The target was a HEAT repeat-containing protein from Parasphingorhabdus halotolerans, possibly a single domain of it.

Target sequence: MLDLMMSDSFENRLSGGHPNSLGDTLNVVDDILADQEKLTELIECYDSSDEVVRLRTSNALKRVQLARPSWLLRWTDHLLENIAQIDQASTQWTLAQIFRKMKPDLTDSQYDRAVTILLSNLKHSNDWIVLTQTMETLSSWATRDDGLQKQLKPLLHKHGKDERRSVRNKAEKMLVKLI

Starting minibinder: MFVHQFEAILESAETPQELKEELEDAIEDGKNHPDFKAFLEELKAGVEALGGMGQPLTPEQREVLAEVARSL

The two are predicted to dock like this:
């Protein structure tokens, strides 16, 4: 009774306020860390039509990953197959960050799928943080993946000509790492 | 919007110098954006604006942010 009267859905708690604020994100994370089953409700917030809810969902998910990385592993295929389809920059750069940390636990098939998704984002996104975070992840992986390195270098050269300093300098730094 | 991007930089930068360089690049790229100008003013005031990104800043990260703010 009291729990129902005091609890809101994560979607409601992650909505509202100024987009640059976190809203109730930190408390949502605390609730998940106290009860792993609530991670499912967080992941379902990616279905929201509200882009601020989805933005804060990504923020919360990264925090959960930091505290409990093993809890995300069962969601890997869902991230690859469904969340990766979301046309929102914050979702796309978050996937680059999540898969970067998750790399040791990816199967070969999951790794190949993640590479495909990240290469597509690197080719097609214009968002500077998607580009910089995606270059970071793919370059880290390419040090031990000659096939990826062959596909990645032309894209790094392309982005090394970007008018934006953040994109251009990241691309140049990543090219140096791969020499 | 910008606070989330700067939080992403905080998560990926490996050294204080790398953090400084990436923040400076992002600031230069975004400096004419209306929301960026308001964010920049808060940063210059030395406030915990970036602390509202939901993770505590290390002393090293705070010093870099303060240094960057002074350069603006």
């Amino acid at each position: 009774m009291l729990d129902l009267m005091m609890s809101d859905s994560f979607e409601n708690r992650l909505s509202g306020g100024h987009p640059n604020s976190l809203g109730d994100t930190l408390n949502v994370v605390d609730d998940i860390l106290a009860d792993q089953e609530k991670l499912t409700e967080l992941i379902e917030c990616y279905d929201s039509s509200d882009e601020v809810v989805r933005l804060r969902t990504s923020n919360a998910l990264k925090r959960v990953q930091l505290a409990r990385p093993s809890w995300l592993l069962r969601w890997t295929d869902h991230l690859l197959e469904n969340i990766a389809q979301i046309d929102q920059a914050s979702t796309q750069w978050t996937l680059a960050q999540i898969f970067r940390k998750m790399k040791p636990d990816l199967t070969d098939s999951q790794y190949d799928r993640a590479v495909t998704i990240l290469l597509s984002n690197l080719k097609h996104s214009n968002d500077w943080i998607v580009l910089t975070q995606t270059m970071e992840t793919l370059s880290s992986w390419a040090t031990r993946d000659d096939g990826l390195q062959k596909q990645l270098k032309p894209l790094l050269h392309k982005h090394g000509k970007d008018e934006r300093r953040s994109v251009r300098n990241k691309a140049e730094k990543m090219l140096v790492k791969l020499i | 919007m910008f606070v989330h991007q700067f939080e992403a930089i905080l998560e990926s930068a490996e050294t204080p110098q790398e953090l400084k360089e990436e923040l400076e690049d992002a600031i230069e790229d975004g400096k004419n954006h209306p929301d960026f100008k308001a964010f920049l003013e808060e940063l210059k005031a030395g406030v915990e604006a970036l602390g509202g990104m939901g993770q505590p800043l290390t002393p090293e990260q705070r010093e870099v942010l303060a240094e960057v703010a002074r350069s603006l």

All structures and outcomes here were predicted by computer, and none was measured.

The first variant, Glu18Phe, was predicted to bind far worse than the starting design, which remained the current lead. Glu18, in the binder's second helix, had formed a salt bridge with the target's Lys173. Phenylalanine cannot supply that negative charge, a likely reason for the drop, although the variant could not be placed reliably on the target.

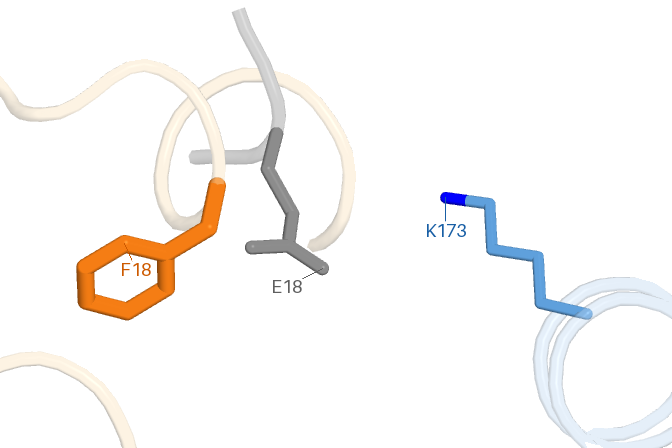
Glu18Phe is shown beside the target's Lys173, with the old side chain gray, the new one orange and target residues blue. In every panel, a dashed line is a polar contact in that particular model; some don't hold up in repeat predictions, and the text doesn't count them.

Met1Gln + Glu11His ranked worse. At the binder's N-terminus, either side chain only grazed the target's Asn20. In the first helix, Glu11 had paired with the target's Lys62 and hydrogen-bonded to Gln97, whereas histidine merely brushed Gln97. The binder's Glu7 picked up Lys62 but lost its hydrogen bond to Asn59. Removing the acid was a plausible cause, though the replacements were not separated.

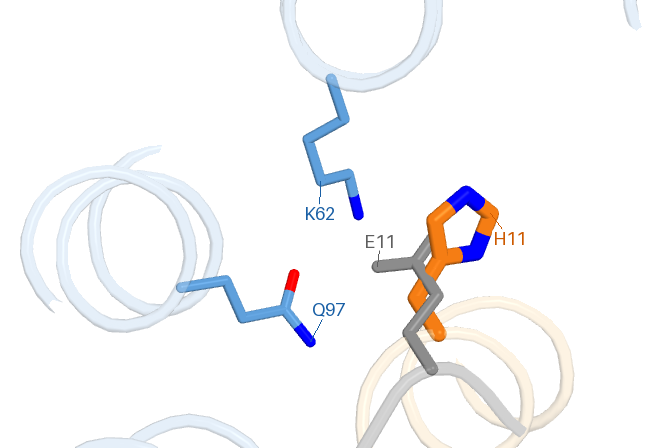
Glu11His is shown with the target's Lys62 and Gln97.

For Glu22Arg, the predicted effect was negative. Glu22, in the second helix, had made a salt bridge with the target's Lys170. Arginine gave that up and put a positive charge near Lys173, probably turning attraction into repulsion.

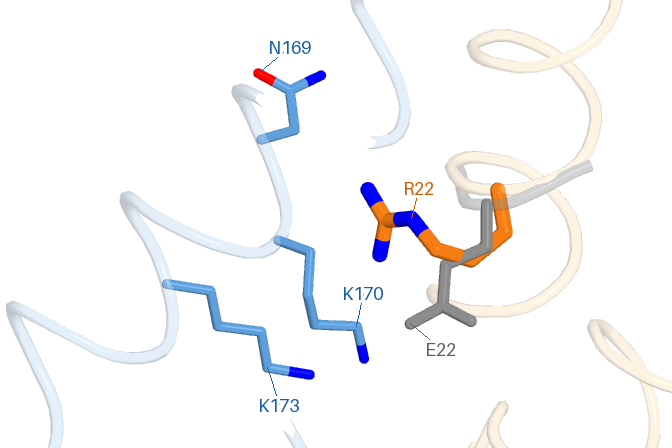
Glu22Arg is shown with the target's Asn169, Lys170 and Lys173.

Asp29Glu made a much poorer predicted binder. From the second helix, Asp29 had rested against the target's Arg164 and Arg165, hydrogen-bonding to the backbone of Arg165 and Ser166 and to the Ser166 side chain. The variant had no dependable bound structure. Glutamate keeps the charge but is one carbon longer, which suggested that this network needed the exact reach of aspartate.

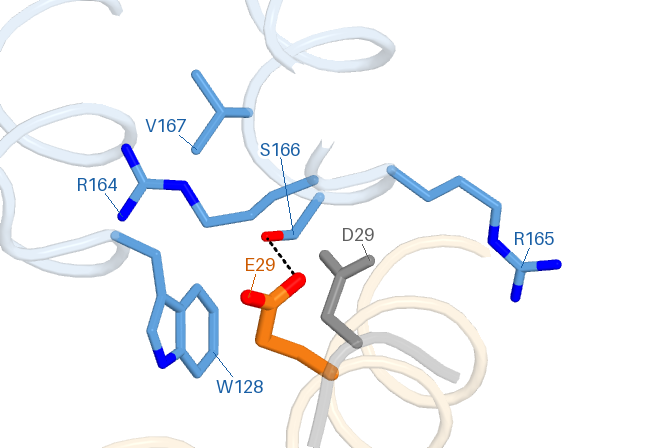
Asp29Glu is shown with the target's Trp128, Arg164, Arg165, Ser166 and Val167.

With Met1Ile, predicted binding was weaker. Methionine had scarcely met the target's Asn20, while isoleucine formed a hydrogen bond to it through the binder's backbone. That apparent gain left the outcome unexplained.

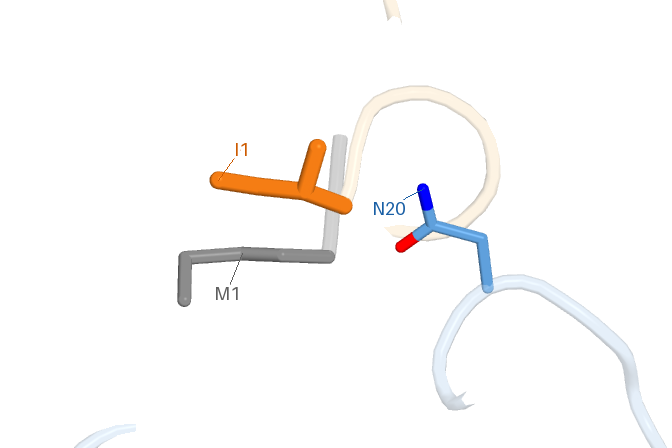
Met1Ile is shown beside the target's Asn20.

Ala8Arg ranked worse. Ala8, in the first helix, had lain in light contact with the target's Gln97, Ile129 and Gln133. The variant's position on the target was uncertain, but a long, charged side chain may have been too much for a space that held a methyl group.

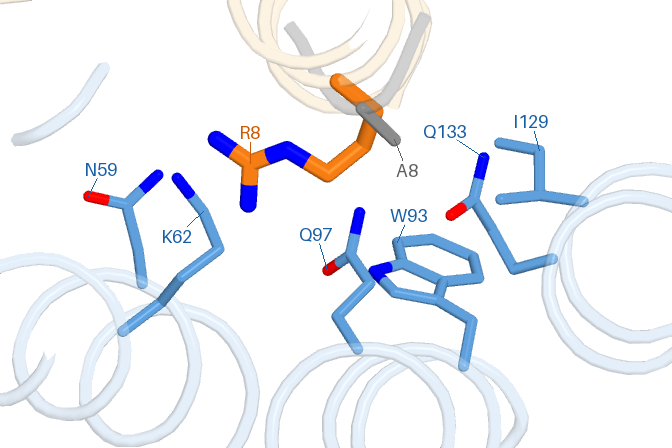
Ala8Arg is shown with the target's Asn59, Lys62, Trp93, Gln97, Ile129 and Gln133.

Leu10Val + Glu11Asp left predicted binding about the same and was not kept. Neither leucine nor valine at binder position 10 touched the target consistently. Asp11 retained the hydrogen bond to the target's Gln97 and formed its salt bridge with Lys101 in place of Lys62. With a lysine available either way, this site seemed able to use an acid of either length.

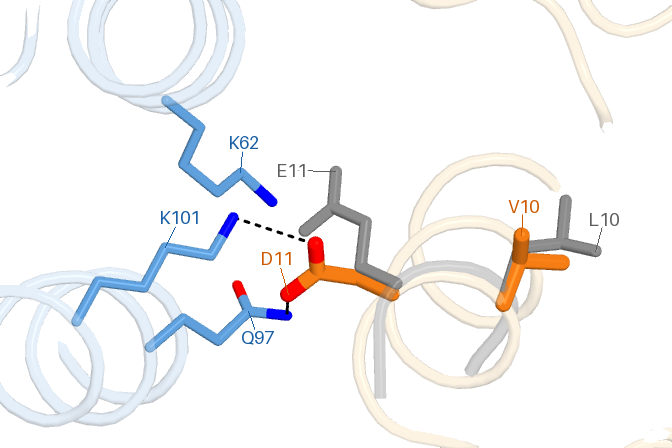
Leu10Val + Glu11Asp is shown with the target's Lys62, Gln97 and Lys101.

Ala8Leu + Glu11Gln was predicted to bind much worse, and no reliable complex emerged. Leucine added bulk where the binder's Ala8 had approached the target's Gln97, Ile129 and Gln133, while glutamine removed the charge that had paired with Lys62. Crowding, the lost charge or both could have been responsible.

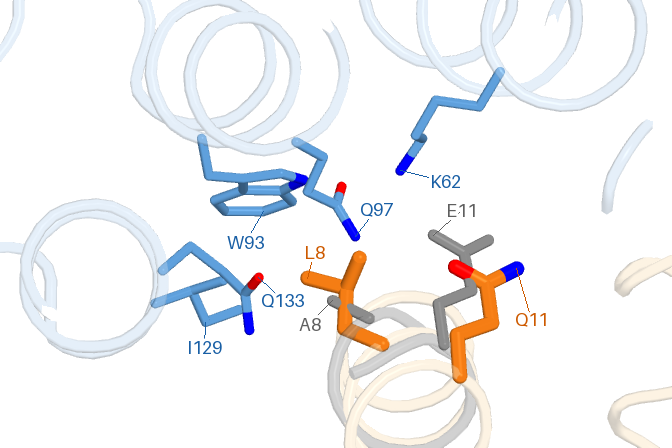
Ala8Leu + Glu11Gln is shown with the target's Lys62, Trp93, Gln97, Ile129 and Gln133.

The predicted effect of Ala26Val + Asp29Glu was strongly negative, and the binding geometry was unresolved. Ala26, in the second helix, had sat against the target's Trp128, where a branched side chain might fit less easily. However, Asp29Glu had caused a large drop by itself, so the result said little about valine.

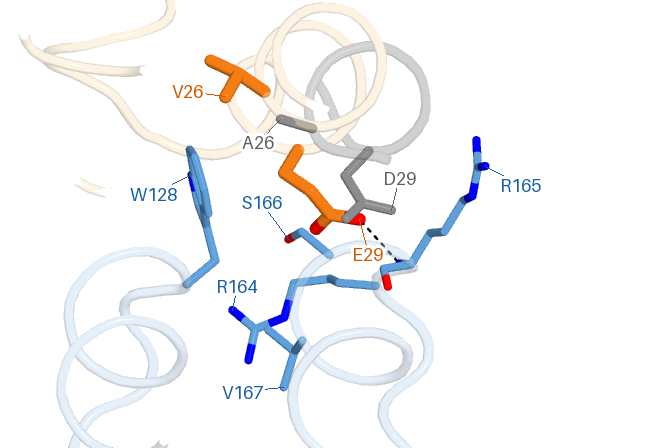
Ala26Val + Asp29Glu is shown with the target's Trp128, Arg164, Arg165, Ser166 and Val167.

Val3Met ranked about level with the current lead and was set aside. Near the start of the first helix, both side chains leaned on the target's Asn20, so the longer one apparently added nothing useful.

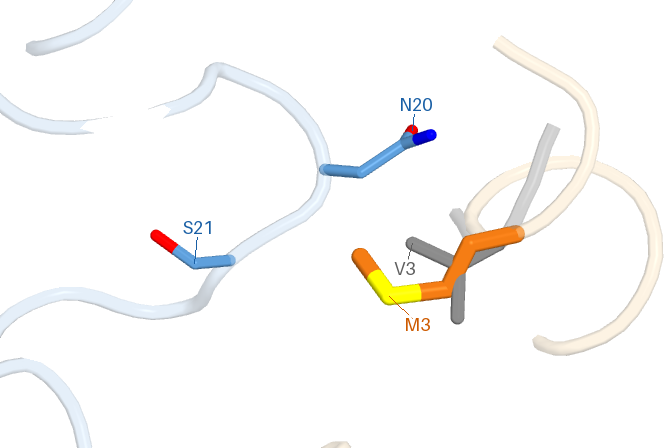
Val3Met is shown with the target's Asn20 and Ser21.

Asp25His was a poorer predicted binder. Asp25, in the second helix, had nestled against the target's Arg165, Ser166 and Asn169, forming a salt bridge with the arginine and a hydrogen bond with the asparagine. The new contacts could not be established, but a bulkier, mostly neutral ring would be a poor substitute for that carboxylate.

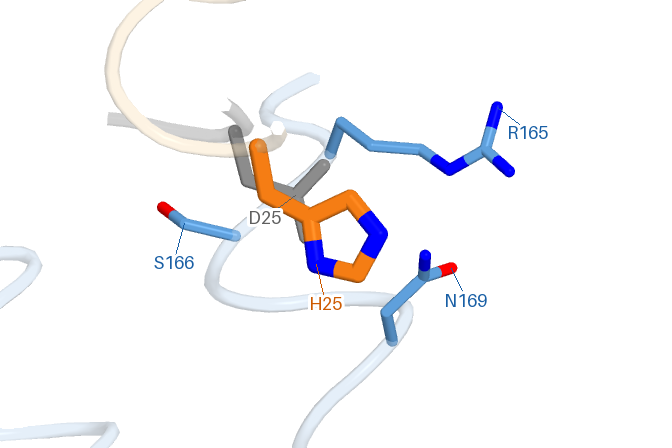
Asp25His is shown with the target's Arg165, Ser166 and Asn169.

Predicted binding was far weaker with Glu11Gln + Asp29Glu, which had no trustworthy placement on the target. The pair removed the charge facing the target's Lys62 and lengthened the acid that had bonded to Arg165 and Ser166. Asp29Glu could account for the drop alone, leaving the cost of glutamine unknown.

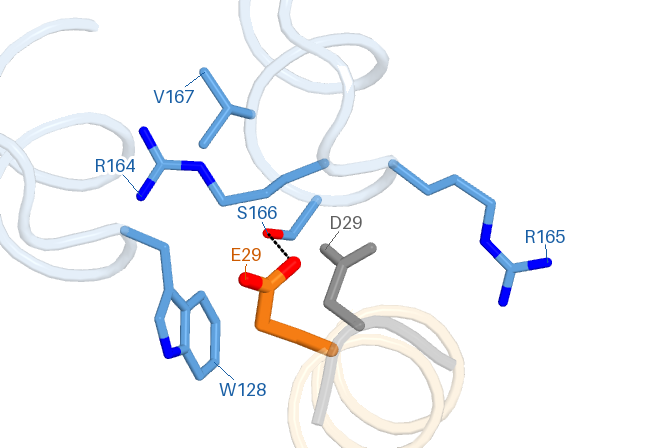
Asp29Glu is shown with the target's Trp128, Arg164, Arg165, Ser166 and Val167.

Gly30His was predicted to bind better and became the current lead. Glycine, in the second helix, had made no lasting contact with the target. Histidine lay against the target's Trp128 and hydrogen-bonded to it. The gain probably came from filling an unused position with a ring that offers both a flat surface and polar nitrogens.

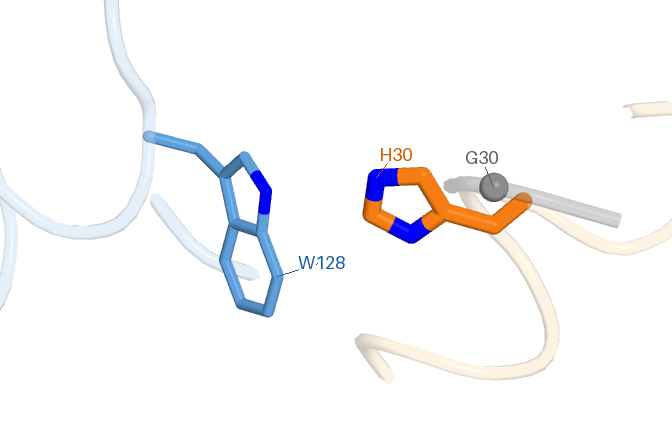
Gly30His is shown beside the target's Trp128.

Added to that design, His4Gln had essentially no predicted effect and was not carried forward. In the current lead, His4 of the first helix had touched the target's Leu55 and Asn59 and hydrogen-bonded to Asn59 and the Pro19 backbone. Glutamine kept only the contact with Leu55, suggesting that those hydrogen bonds contributed little overall.

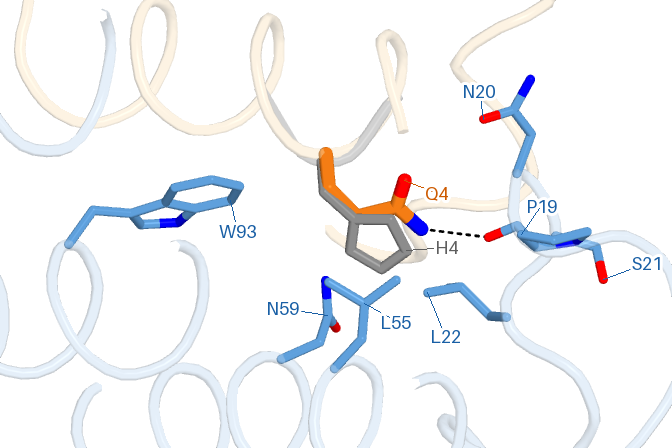
His4Gln is shown with the target's Pro19, Asn20, Ser21, Leu22, Leu55, Asn59 and Trp93.

Met1Val + Ser12Thr ranked far better and joined Gly30His in the current lead. Val1 gave up methionine's contact with the target's Leu55, kept its backbone hydrogen bond to Asn20 and added one between its own backbone and that of Pro19. In the first helix, Thr12 preserved serine's hydrogen bond to the target's Gln133 and, larger by a methyl group, also pressed against Glu136.

Nearby contacts shifted as well. The binder's Phe2, His4 and Glu11 gained packing against the target's Asn20, Arg56 and Gln97, respectively, while Val3 left Asn20, Gln5 left Trp128 and His4 lost its bond to Pro19. The first helix may have settled into a better fit, but neither replacement could be credited alone.

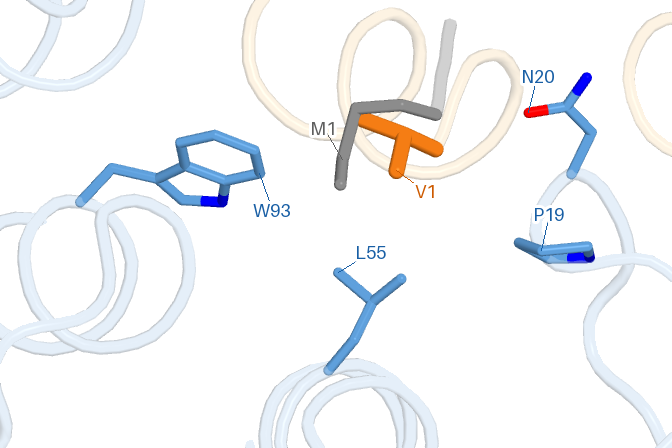
Met1Val is shown with the target's Pro19, Asn20, Leu55 and Trp93.

Phe2Asp + Glu14Phe was a far poorer predicted binder than the current lead. At the start of the first helix, Asp2 still touched the target's Asn20 but lacked the backbone hydrogen bond that Phe2 had made to it. In the loop after that helix, Glu14 had had no stable partner, and phenylalanine only skimmed the target's Glu136. The binder's Val1 lost its bonds to Pro19 and Asn20, and Ala8 lost contact with Trp93. A loosened N-terminus may have outweighed a new salt bridge from the binder's Glu21 to Lys173, though either replacement could have contributed.

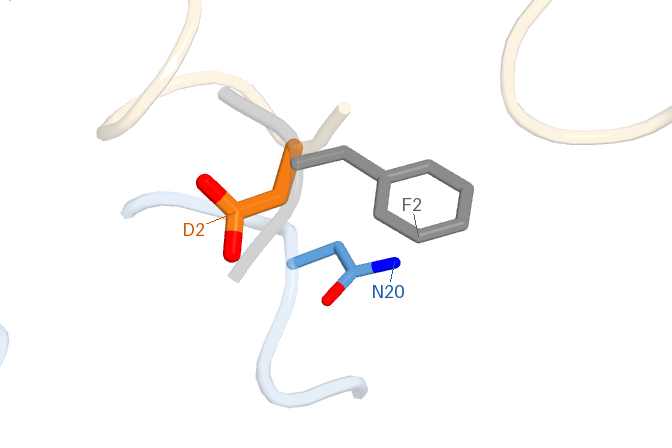
Phe2Asp is shown beside the target's Asn20.

The best design overall carried Met1Val + Ser12Thr + Gly30His. It ranked far better than the start, and its interface was predicted with confidence.

Final sequence: VFVHQFEAILETAETPQELKEELEDAIEDHKNHPDFKAFLEELKAGVEALGGMGQPLTPEQREVLAEVARSL

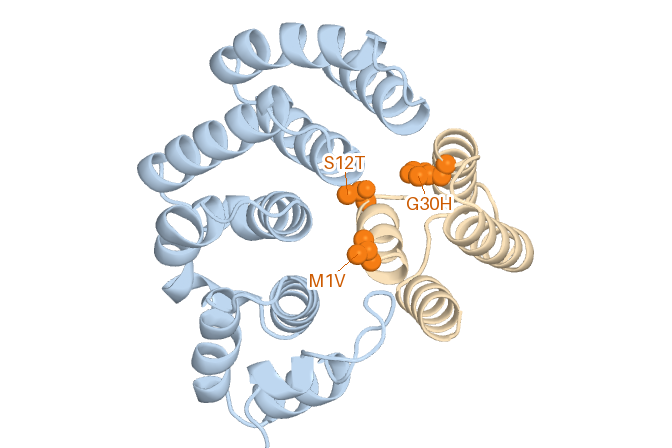
The whole final complex is shown with the target pale blue, the binder pale orange and the side chains that differ from the start as orange spheres.

Against this target, the predictions favored an acidic face on the binder's second helix: Glu18 for the target's Lys173, Glu22 for Lys170, Asp25 for Arg165 and Asn169, and specifically the short Asp29 for Arg165 and Ser166. They also favored histidine at binder position 30, which joined Ile9, Ala26 and Phe36 around the target's Trp128.

Along the first helix, the preferred pattern was a small residue at position 8, near the target's Trp93, and apparently an acid of either length at 11, near Gln97 and the lysines. Val1 and Thr12 were favored as a pair, with the backbone of Val1 and Phe2 holding the target's Pro19–Asn20 loop. Positions 3, 4 and 10 tolerated the replacements tried. The predictions argued against removing or reversing the second helix's interface charges, lengthening Asp29, adding bulk at position 8, and changes that detach the N-terminus.